# A nanobody against a Rieske domain-containing protein

A binding site that mixes oily and charged side chains poses a chemical problem: a partner must cover the nonpolar surface without stranding the polar groups beside it. The site considered here, on a Rieske domain-containing protein from Mortierellaceae, was such a mixture. Its strands carried tryptophan and isoleucine alongside aspartate and lysine, and its loops offered serine, glutamine and backbone hydrogen-bonding groups.

Target sequence: MIKVIEIPQPGRYPPQKRIAVSFFHNKWYAFINICPHQGSALSRGTMTDIEDMGIVWGAGVTCSLHSWTFDVSSGQSDSTRFVIDTHDVKEIDGHVFVSEKPKNGHIAGPRRDFGGREMN

Starting nanobody, 117 residues: QVQLVESGGGLVQAGDSLRLSCAASGRTSRINGMGWFRQAPGKERERVASINYDGDDTDYADSVKGRFTISRDNAKRTLYLQMNTLKPEDTAVYYCAARYGLRELYWGQGTQVTVSS

The predicted pose of the binder on its target:
């Protein structure tokens, strides 16, 4: 199950952006709730293992509209050169906290977030 | 294209430690998850450890849990494997692997680790 929260994006319109948050295989993940293709909500997509040669290398989210899969740590996809922003998540005393800044700012690639809100 | 070069292998005695390094060069901007694999003579290559881009999601083969630690330094584009309490069964050629994007894998040439009793 993928939940959606809002976090500030100071100096930008709209002033909040929507972040998908998911607990998957005993770990929290957070990422922009916007597929860069057409702005569909990634929260309507599916969390999946990124598997190759029988080895699970990480976790991804697959967009429900065109089935683009993004690694939820790096933000990268084989379907596109776009990168999605991903965020740090911490659980403290039963509460989940999501970083304001993306954790993957050093990964090369264009970001396309449609202003931080899904187009659905 | 990405090139991976392992170093740090050698001949050691059981109980010793070694630290392997893997330097990535070339078109490293889309390097994602990384891992260490090993292959002993007459056996298939097996995963030893893997680490996601962030360094916070690691996985280990059961045979090395508690003894080996994988880590990475993304600024240096280097992957590490700290191998403690080495056993003769750890003798193998150790290979660095890096994912480019989601699926494409690049491999290093390998470094020999030999653990004598």
């Amino acid at each position: 199950m993928i939940k959606v929260i809002e976090i500030p994006q100071p100096g930008r319109y709209p002033p909040q952006k929507r972040i998908a948050v998911s607990f998957f295989h005993n770990k929290w993940y957070a990422f922009i709730n916007i597929c860069p293709h057409q702005g569909s909500a990634l929260s309507r997509g599916t969390m999946t293992d990124i598997e190759d040669m029988g080895i699970v290398w990480g976790a991804g989210v697959t967009c429900s509209l065109h089935s683009w899969t993004f690694d939820v740590s790096s933000g990268q996809s084989d379907s596109t050169r776009f990168v999605i922003d991903t965020h740090d998540v911490k659980e403290i005393d039963g509460h989940v906290f999501v970083s304001e800044k993306p954790k993957n700012g050093h990964i090369a690639g264009p970001r396309r977030d449609f202003g931080g809100r899904e187009m659905n | 294209q990405v090139q991976l070069v392992e170093s740090g292998g050698g001949l050691v005695q059981a109980g010793d430690s070694l630290r392997l390094s893997c330097a990535a060069s070339g078109r490293t901007s889309r390097i994602n998850g990384m891992g260490w694999f090993r292959q002993a003579p007459g056996k298939e290559r097996e995963r030893v450890a893997s680490i996601n881009y962030d360094g916070d999601d690691t996985d280990y083969a059961d045979s090395v849990k508690g003894r080996f630690t994988i880590s990475r330094d993304n600024a240096k584009r280097t992957l590490y494997l700290q191998m403690n309490t080495l056993k003769p069964e750890d003798t193998a050629v150790y290979y660095c692997a890096a994912r480019y994007g989601l699926r494409e894998l690049y491999w290093g040439q390998g470094t020999q680790v030999t653990v004598s009793s």

Residues are numbered sequentially along each chain, not by an antibody scheme. Every structure was predicted, and every binding outcome was computed from those structures rather than measured.

In the starting model, the nanobody's CDR1 met the target's Ser74, Gln76, Ser77 and Asp78, while CDR2 formed salt bridges with the target's Lys27 and Lys103. CDR3 ran from the target's Asp78 to its Trp57, which the nanobody's framework also touched. At each step, a script made one or two substitutions in the best nanobody so far, called the incumbent.

## The polar rim of the interface

Step 1 changed Asn32 to Arg and Asp56 to Met. With the incumbent as the baseline, the pair lowered predicted affinity. Asn32 in CDR1 had hydrogen-bonded to the target's Ser74 and Gln76, and Asp56 in CDR2 had formed a salt bridge with its Lys27. Arginine is much longer than asparagine and methionine has no charge, so either could have spoiled a polar match. The variant could not be placed reliably on the target.

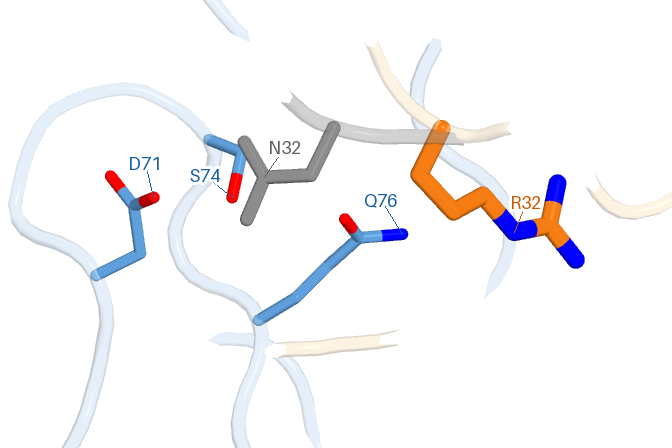
Asn32 to Arg near the target's Asp71, Ser74 and Gln76, with the old side chain gray, the new one orange and target residues blue. The close-ups each come from a single predicted structure, whose polar contacts are dashed; the discussion ignores those that don't recur across predictions.

Step 2 changed Ile31 to Tyr and Tyr53 to Arg. In terms of modelled binding, this was a setback from the incumbent. Ile31 had no consistent target contact, but Tyr53 in CDR2 had rested against the target's Ser74 and Ile107. A flexible cation may have been a poor replacement for that flat ring, although the variant's position was too uncertain to tell.

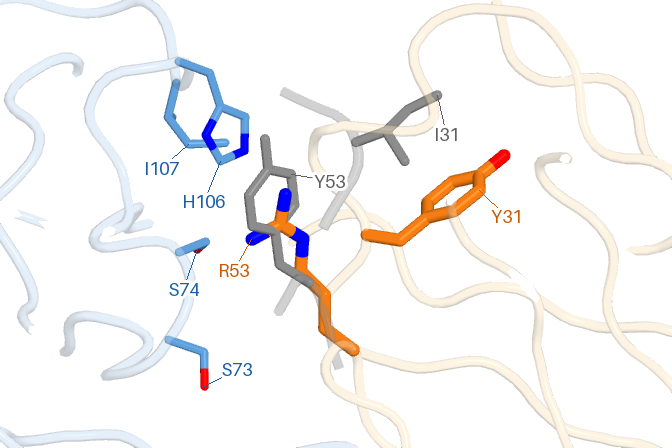
Tyr53 to Arg and Ile31 to Tyr, with the target's Ser73, Ser74, His106 and Ile107.

Step 3 changed Arg103 to His in CDR3. On this prediction, binding would be about the same. Both residues hydrogen-bonded to the target's Asp78 through their own backbone, which probably explained why the side chain mattered little. The incumbent kept Arg103.

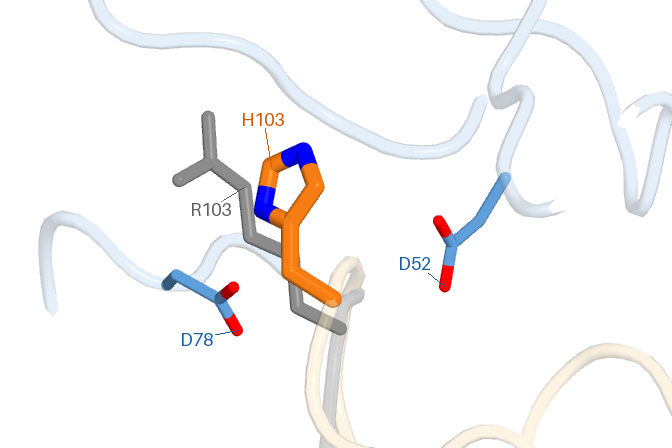
Arg103 to His, with the target's Asp52 and Asp78.

Step 4 changed Ser29 to Pro in CDR1. What this did, basically, was leave predicted binding as it was. Serine had only grazed the target's Gln76 and Ile107, and proline made no lasting contact. Elsewhere, the nanobody's Arg99 traded packing against the target's Ile50 for a salt bridge with its Asp52. The substitution was not kept.

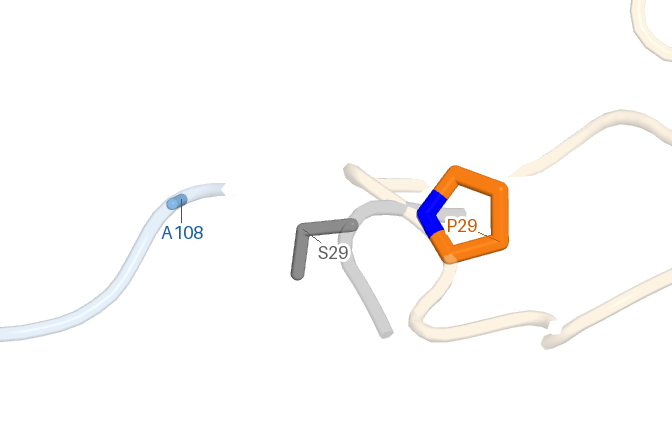
Ser29 to Pro, with the target's Ala108.

## The loops around the target's tryptophan

Step 5 changed Ile31 to Arg and Gly33 to Asp. Against the incumbent, this variant lost heavily on predicted affinity. Ile31 had made no regular contact, while Gly33 in CDR1 lay at the edge of the target's Trp57. No dependable complex emerged, but a carboxylate forced against an indole ring could have been costly, as could the loss of glycine's backbone freedom.

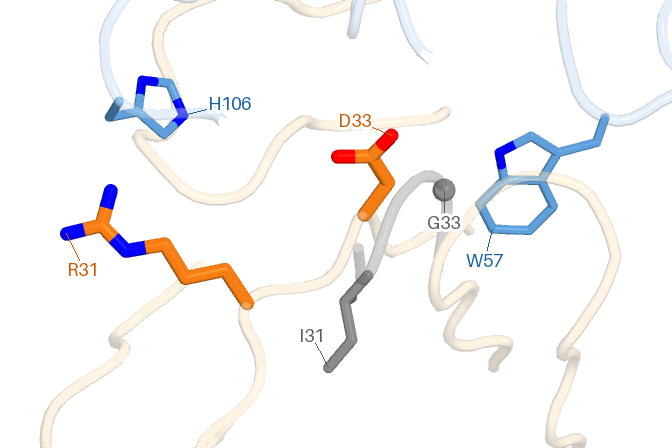
Gly33 to Asp and Ile31 to Arg, with the target's Trp57 and His106.

Step 6 changed Tyr53 to Trp and Leu102 to Ala. Seemingly, computed affinity was lower than the incumbent's. Leu102 in CDR3 had nestled against the target's Thr69, Asp71, Ser77 and Asp78, a surface that alanine would be too short to cover. Tryptophan might also have fitted poorly where Tyr53 met the target's Ser74 and Ile107. The binding arrangement was unresolved, and neither explanation could be singled out.

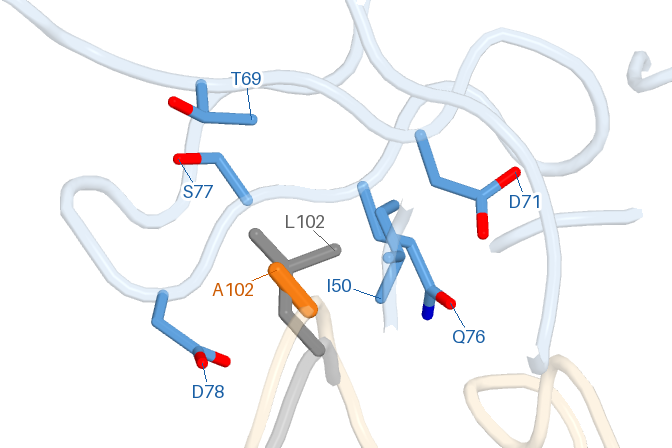
Leu102 to Ala, with the target's Ile50, Thr69, Asp71, Gln76, Ser77 and Asp78.

Step 7 changed Ile31 to Leu and Gly33 to Thr. Measured against the incumbent's prediction, these substitutions lowered affinity, again without a reliable placement. Threonine added a branched side chain where glycine had skirted the target's Trp57, so crowding was plausible. However, Ile31 could have helped shape CDR1 without holding the target itself.

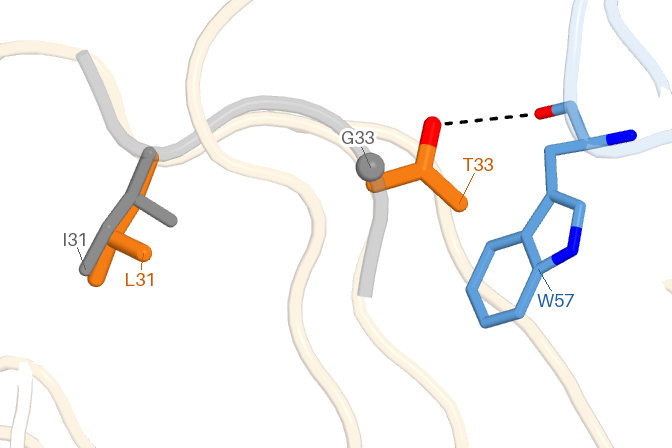
Gly33 to Thr and Ile31 to Leu, with the target's Trp57.

Step 8 changed Gly101 to Ser and Leu105 to Asp, both in CDR3. For predicted binding, this was a move backward. Serine, like glycine, only brushed the target. Leu105 had covered the target's Met53 and Trp57, whereas aspartate kept Met53 but left Trp57 and sat near the target's Asp52, where repulsion was likely. The nanobody's Phe37 also lost Trp57, and its Arg30 shifted from the target's Ser77 and Asp78 to Ala108.

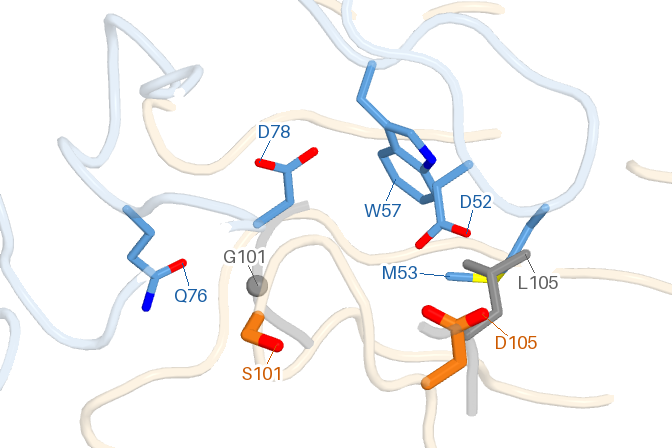
Leu105 to Asp and Gly101 to Ser, with the target's Asp52, Met53, Trp57, Gln76 and Asp78.

Step 9 changed Ile31 to His and Asn52 to Tyr. On this prediction, the pair would make binding weaker. Asn52 in CDR2 had lightly touched the target's Lys27 and Ser73, and there may have been no room for a ring. The model could not settle on a complex. Every replacement of Ile31 had now fared badly, but always with a second substitution, so its own role remained unclear.

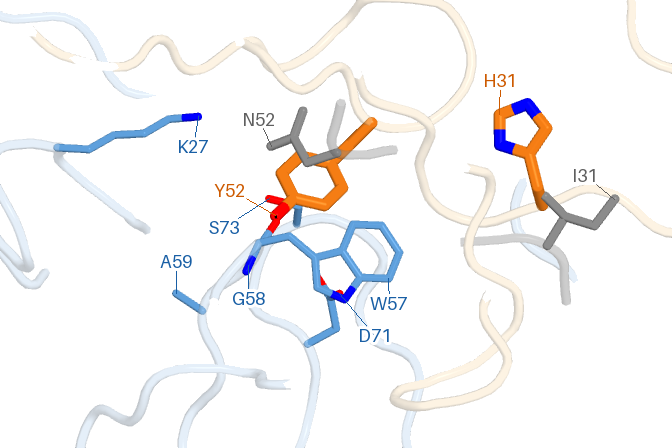
Asn52 to Tyr and Ile31 to His, with the target's Lys27, Trp57, Gly58, Ala59, Asp71 and Ser73.

## Along the target's Gln76 to Asp78 loop

Step 10 changed Ser29 to Val. What this did, in essence, was boost predicted binding. Where serine had made glancing contact, valine packed against the target's Ile107 and hydrogen-bonded through its backbone to Gln76. A small hydrophobic group plausibly suited the isoleucine while preserving the backbone NH that proline lacked. The nanobody's Arg99 also bridged to the target's Asp52, though that had accompanied no gain in step 4. The Val29 variant became the incumbent.

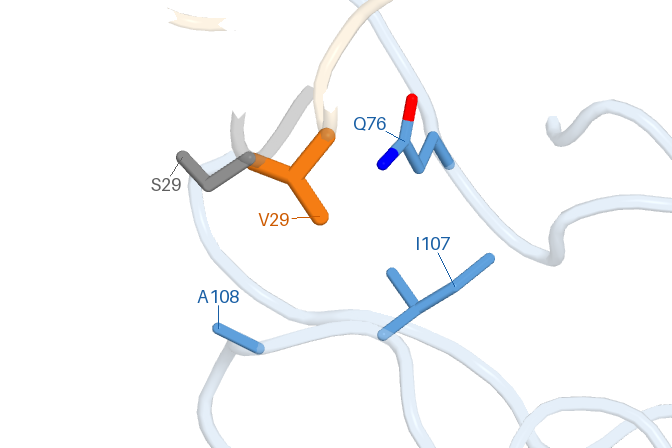
Ser29 to Val, with the target's Gln76, Ile107 and Ala108.

Step 11 changed Arg99 to Lys and Gly101 to Val in CDR3. Against the incumbent, the variant won on predicted affinity. Lysine retained arginine's salt bridge with the target's Asp52 and its packing on Trp57, and also reached Ile50. Glycine had scarcely met the target's Asp78, but valine made a backbone hydrogen bond to it and lay against Ile50 and Thr69. These additions apparently outweighed losses in CDR1, including Val29's contact with the target's Ile107. Both substitutions were carried forward.

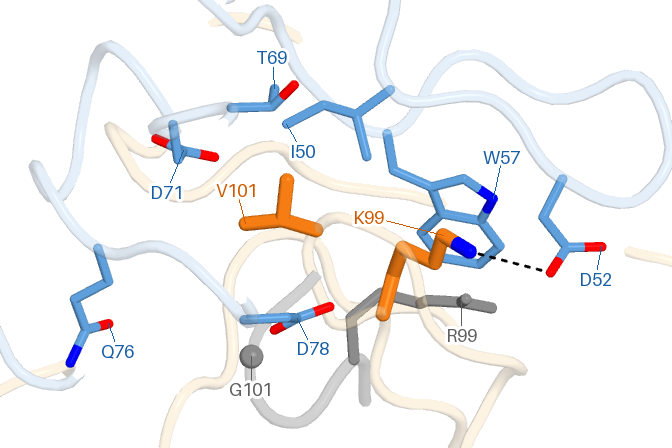
Arg99 to Lys and Gly101 to Val, with the target's Ile50, Asp52, Trp57, Thr69, Asp71, Gln76 and Asp78.

Step 12 changed Gly33 to Pro and Leu102 to Phe. Apparently, modelled affinity fell far below the incumbent's. Proline pressed more fully on the target's Trp57 than glycine had. Phenylalanine kept leucine's contact with the target's Thr69 and backbone bond to Asp78, and added Thr48. The nanobody's Asp54 lost a salt bridge with the target's Lys27, but the contacts hardly explained so large a drop.

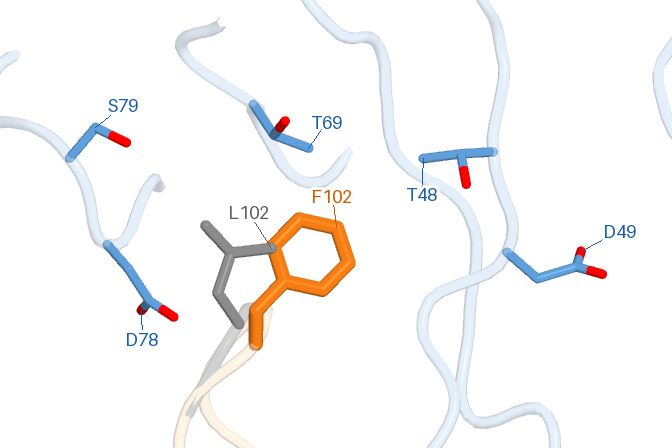
Leu102 to Phe, with the target's Thr48, Asp49, Thr69, Asp78 and Ser79.

Step 13 changed Asn52 to Ser and Leu102 to Phe. With the incumbent as the baseline, this sharply lowered predicted affinity. Position 52 touched the target only faintly before and after, and Phe102 still met the target's Thr69 and Asp78. The contacts again gave no clear cause. Two large losses sharing Phe102 suggested that the ring fitted poorly, though it was never tested alone.

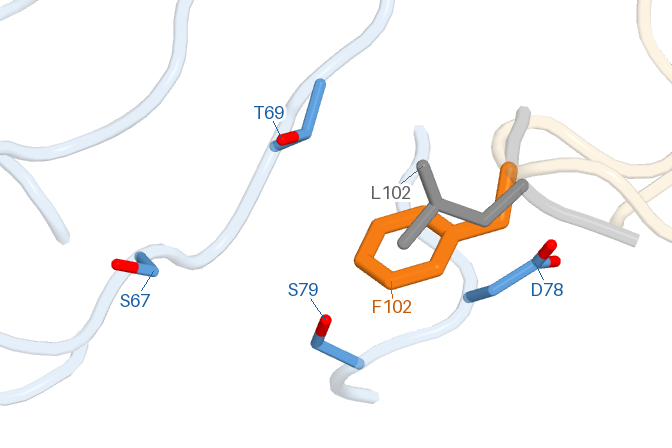
Leu102 to Phe, with the target's Ser67, Thr69, Asp78 and Ser79.

## Between the target's Asp52 and Asp78

Step 14 changed Gly33 to Pro and Tyr100 to Arg. In terms of computed binding, the result was worse than the incumbent. Tyr100 in CDR3 had leaned on the target's Asp78, whereas arginine only skimmed it and Ile50, forming no salt bridge. Proline again contacted the target's Trp57. Aspartate, threonine and proline at position 33 had all accompanied losses, suggesting a need for glycine's small size or flexibility.

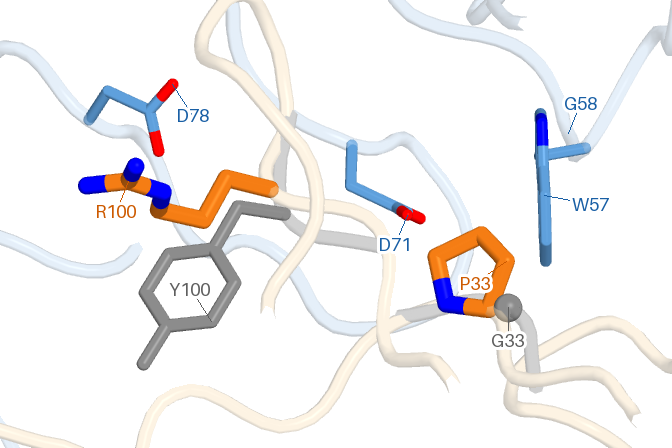
Gly33 to Pro and Tyr100 to Arg, with the target's Trp57, Gly58, Asp71 and Asp78.

Step 15 changed Lys99 to Tyr and Tyr100 to Arg. By this prediction, binding would be weaker. Arg100 now formed a salt bridge with the target's Asp78. Tyr99 preserved lysine's packing against the target's Ile50, Asp52 and Trp57, but could not pair with Asp52's charge, which may have been the greater cost. The nanobody also lost Arg103's backbone bond to the target's Asp78 and Trp107's contact with its Met53.

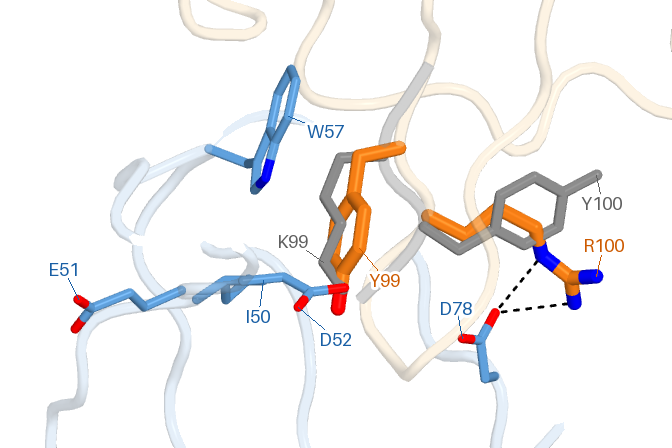
Lys99 to Tyr and Tyr100 to Arg, with the target's Ile50, Glu51, Asp52, Trp57 and Asp78.

Step 16 changed Glu104 to Asp and Leu105 to Glu in CDR3. Their net effect was to reduce predicted binding. Glu104 had been marginal, but Asp104 lay close to the target's Asp78. Glu105 gave up leucine's packing on the target's Trp57 and brought negative charge near its Asp52. As in step 8, repulsion and lost hydrophobic cover were the likely causes.

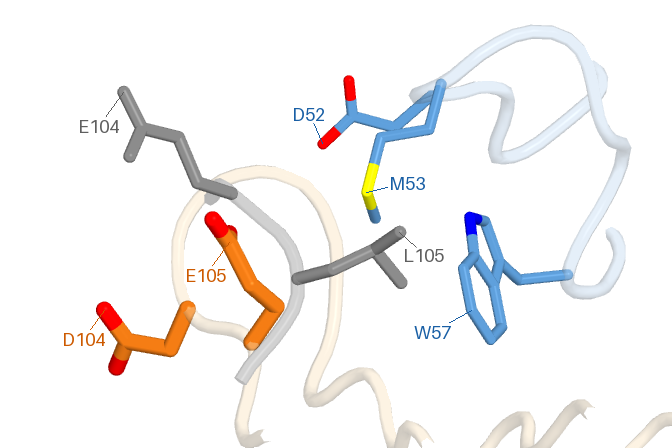
Leu105 to Glu and Glu104 to Asp, with the target's Asp52, Met53 and Trp57.

Step 17 changed Gly35 to Val and Tyr100 to Arg. Against the incumbent, this variant came out ahead on predicted affinity. Gly35, at the end of CDR1, had hardly reached the target's Trp57, whereas valine packed against both Ile55 and Trp57, presumably filling a hydrophobic gap. Arg100 added a salt bridge with the target's Asp78 to the packing tyrosine had provided. The nanobody's Arg30 and Asn32 also gained hydrogen bonds to the target's Arg81 backbone and Gln76, respectively. Both substitutions entered the incumbent.

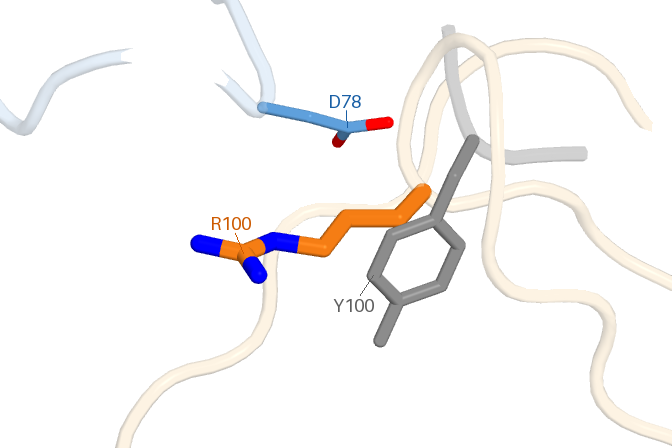
Tyr100 to Arg, with the target's Asp78.

Step 18 changed Ala97 to Leu and Lys99 to Asp in CDR3. Seemingly, predicted affinity was much lower than the incumbent's, and the complex was poorly defined. Ala97 had already touched the target's Trp57, so leucine may have been too large. Asp99 reversed the charge that had paired with the target's Asp52, probably turning attraction into repulsion.

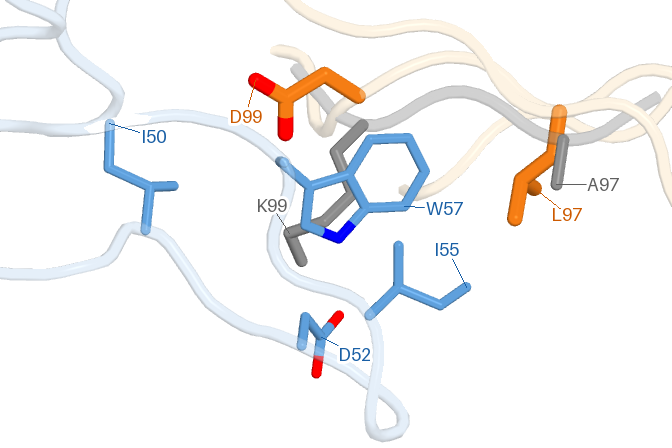
Lys99 to Asp and Ala97 to Leu, with the target's Ile50, Asp52, Ile55 and Trp57.

Step 19 changed Arg100 to Tyr and Val101 to Gly, restoring two starting residues. This kept predicted affinity near the incumbent's baseline. The salt bridge from position 100 and the backbone bond from position 101 to the target's Asp78 both vanished, but the nanobody's Arg30 regained its own bridge to Asp78, perhaps compensating. The tie pointed to Val35 as an important part of the gain in step 17, without isolating it. The incumbent was retained.

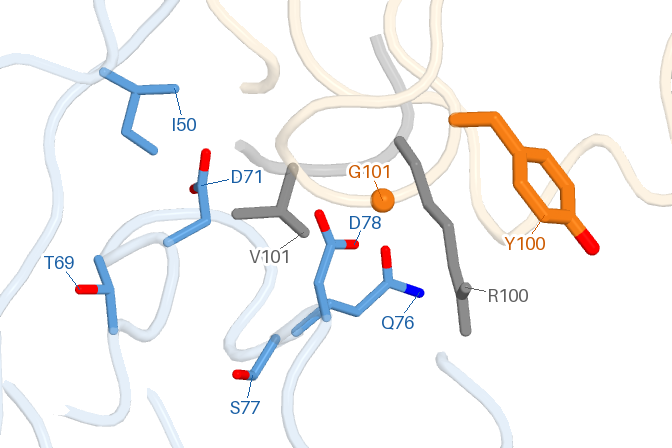
Val101 to Gly and Arg100 to Tyr, with the target's Ile50, Thr69, Asp71, Gln76, Ser77 and Asp78.

## The interface as a whole

The best design overall came from step 17 and carried Ser29 to Val, Gly35 to Val, Arg99 to Lys, Tyr100 to Arg and Gly101 to Val. Its interface was modelled with confidence, and it was predicted to bind far better than the start.

Final nanobody: QVQLVESGGGLVQAGDSLRLSCAASGRTVRINGMVWFRQAPGKERERVASINYDGDDTDYADSVKGRFTISRDNAKRTLYLQMNTLKPEDTAVYYCAAKRVLRELYWGQGTQVTVSS

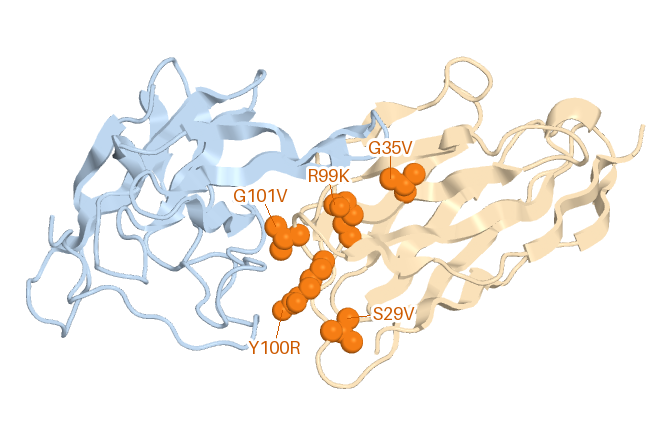
The final complex, with the target pale blue, the nanobody pale orange and side chains differing from the start as orange spheres.

The predictions favored hydrophobic cover for the target's Met53, Ile55 and Trp57, supplied by the nanobody's Val35, Phe37, Ala97, Leu105 and Trp107. They also favored a positive side chain at position 99, able to lie on the target's Trp57 while pairing with its Asp52. The target's Asp78 was held by backbone hydrogen bonds from nanobody positions 101 to 103. Leucine appeared the best fit at 102, while Arg100 and Val101 could be given up together and position 103 tolerated histidine.

At the rim, the predictions preferred valine at nanobody position 29. The final model also retained Arg30 and Asn32 as hydrogen-bonding partners, Tyr53 against the target's Ile107, and Asp54 and Asp56 opposite the target's lysines.

The predictions argued against acidic side chains at nanobody positions 99 and 105, near the target's Asp52. They also discouraged replacing Gly33 or Ile31, enlarging Ala97, and putting alanine or phenylalanine at 102, although all these warnings rested on paired substitutions.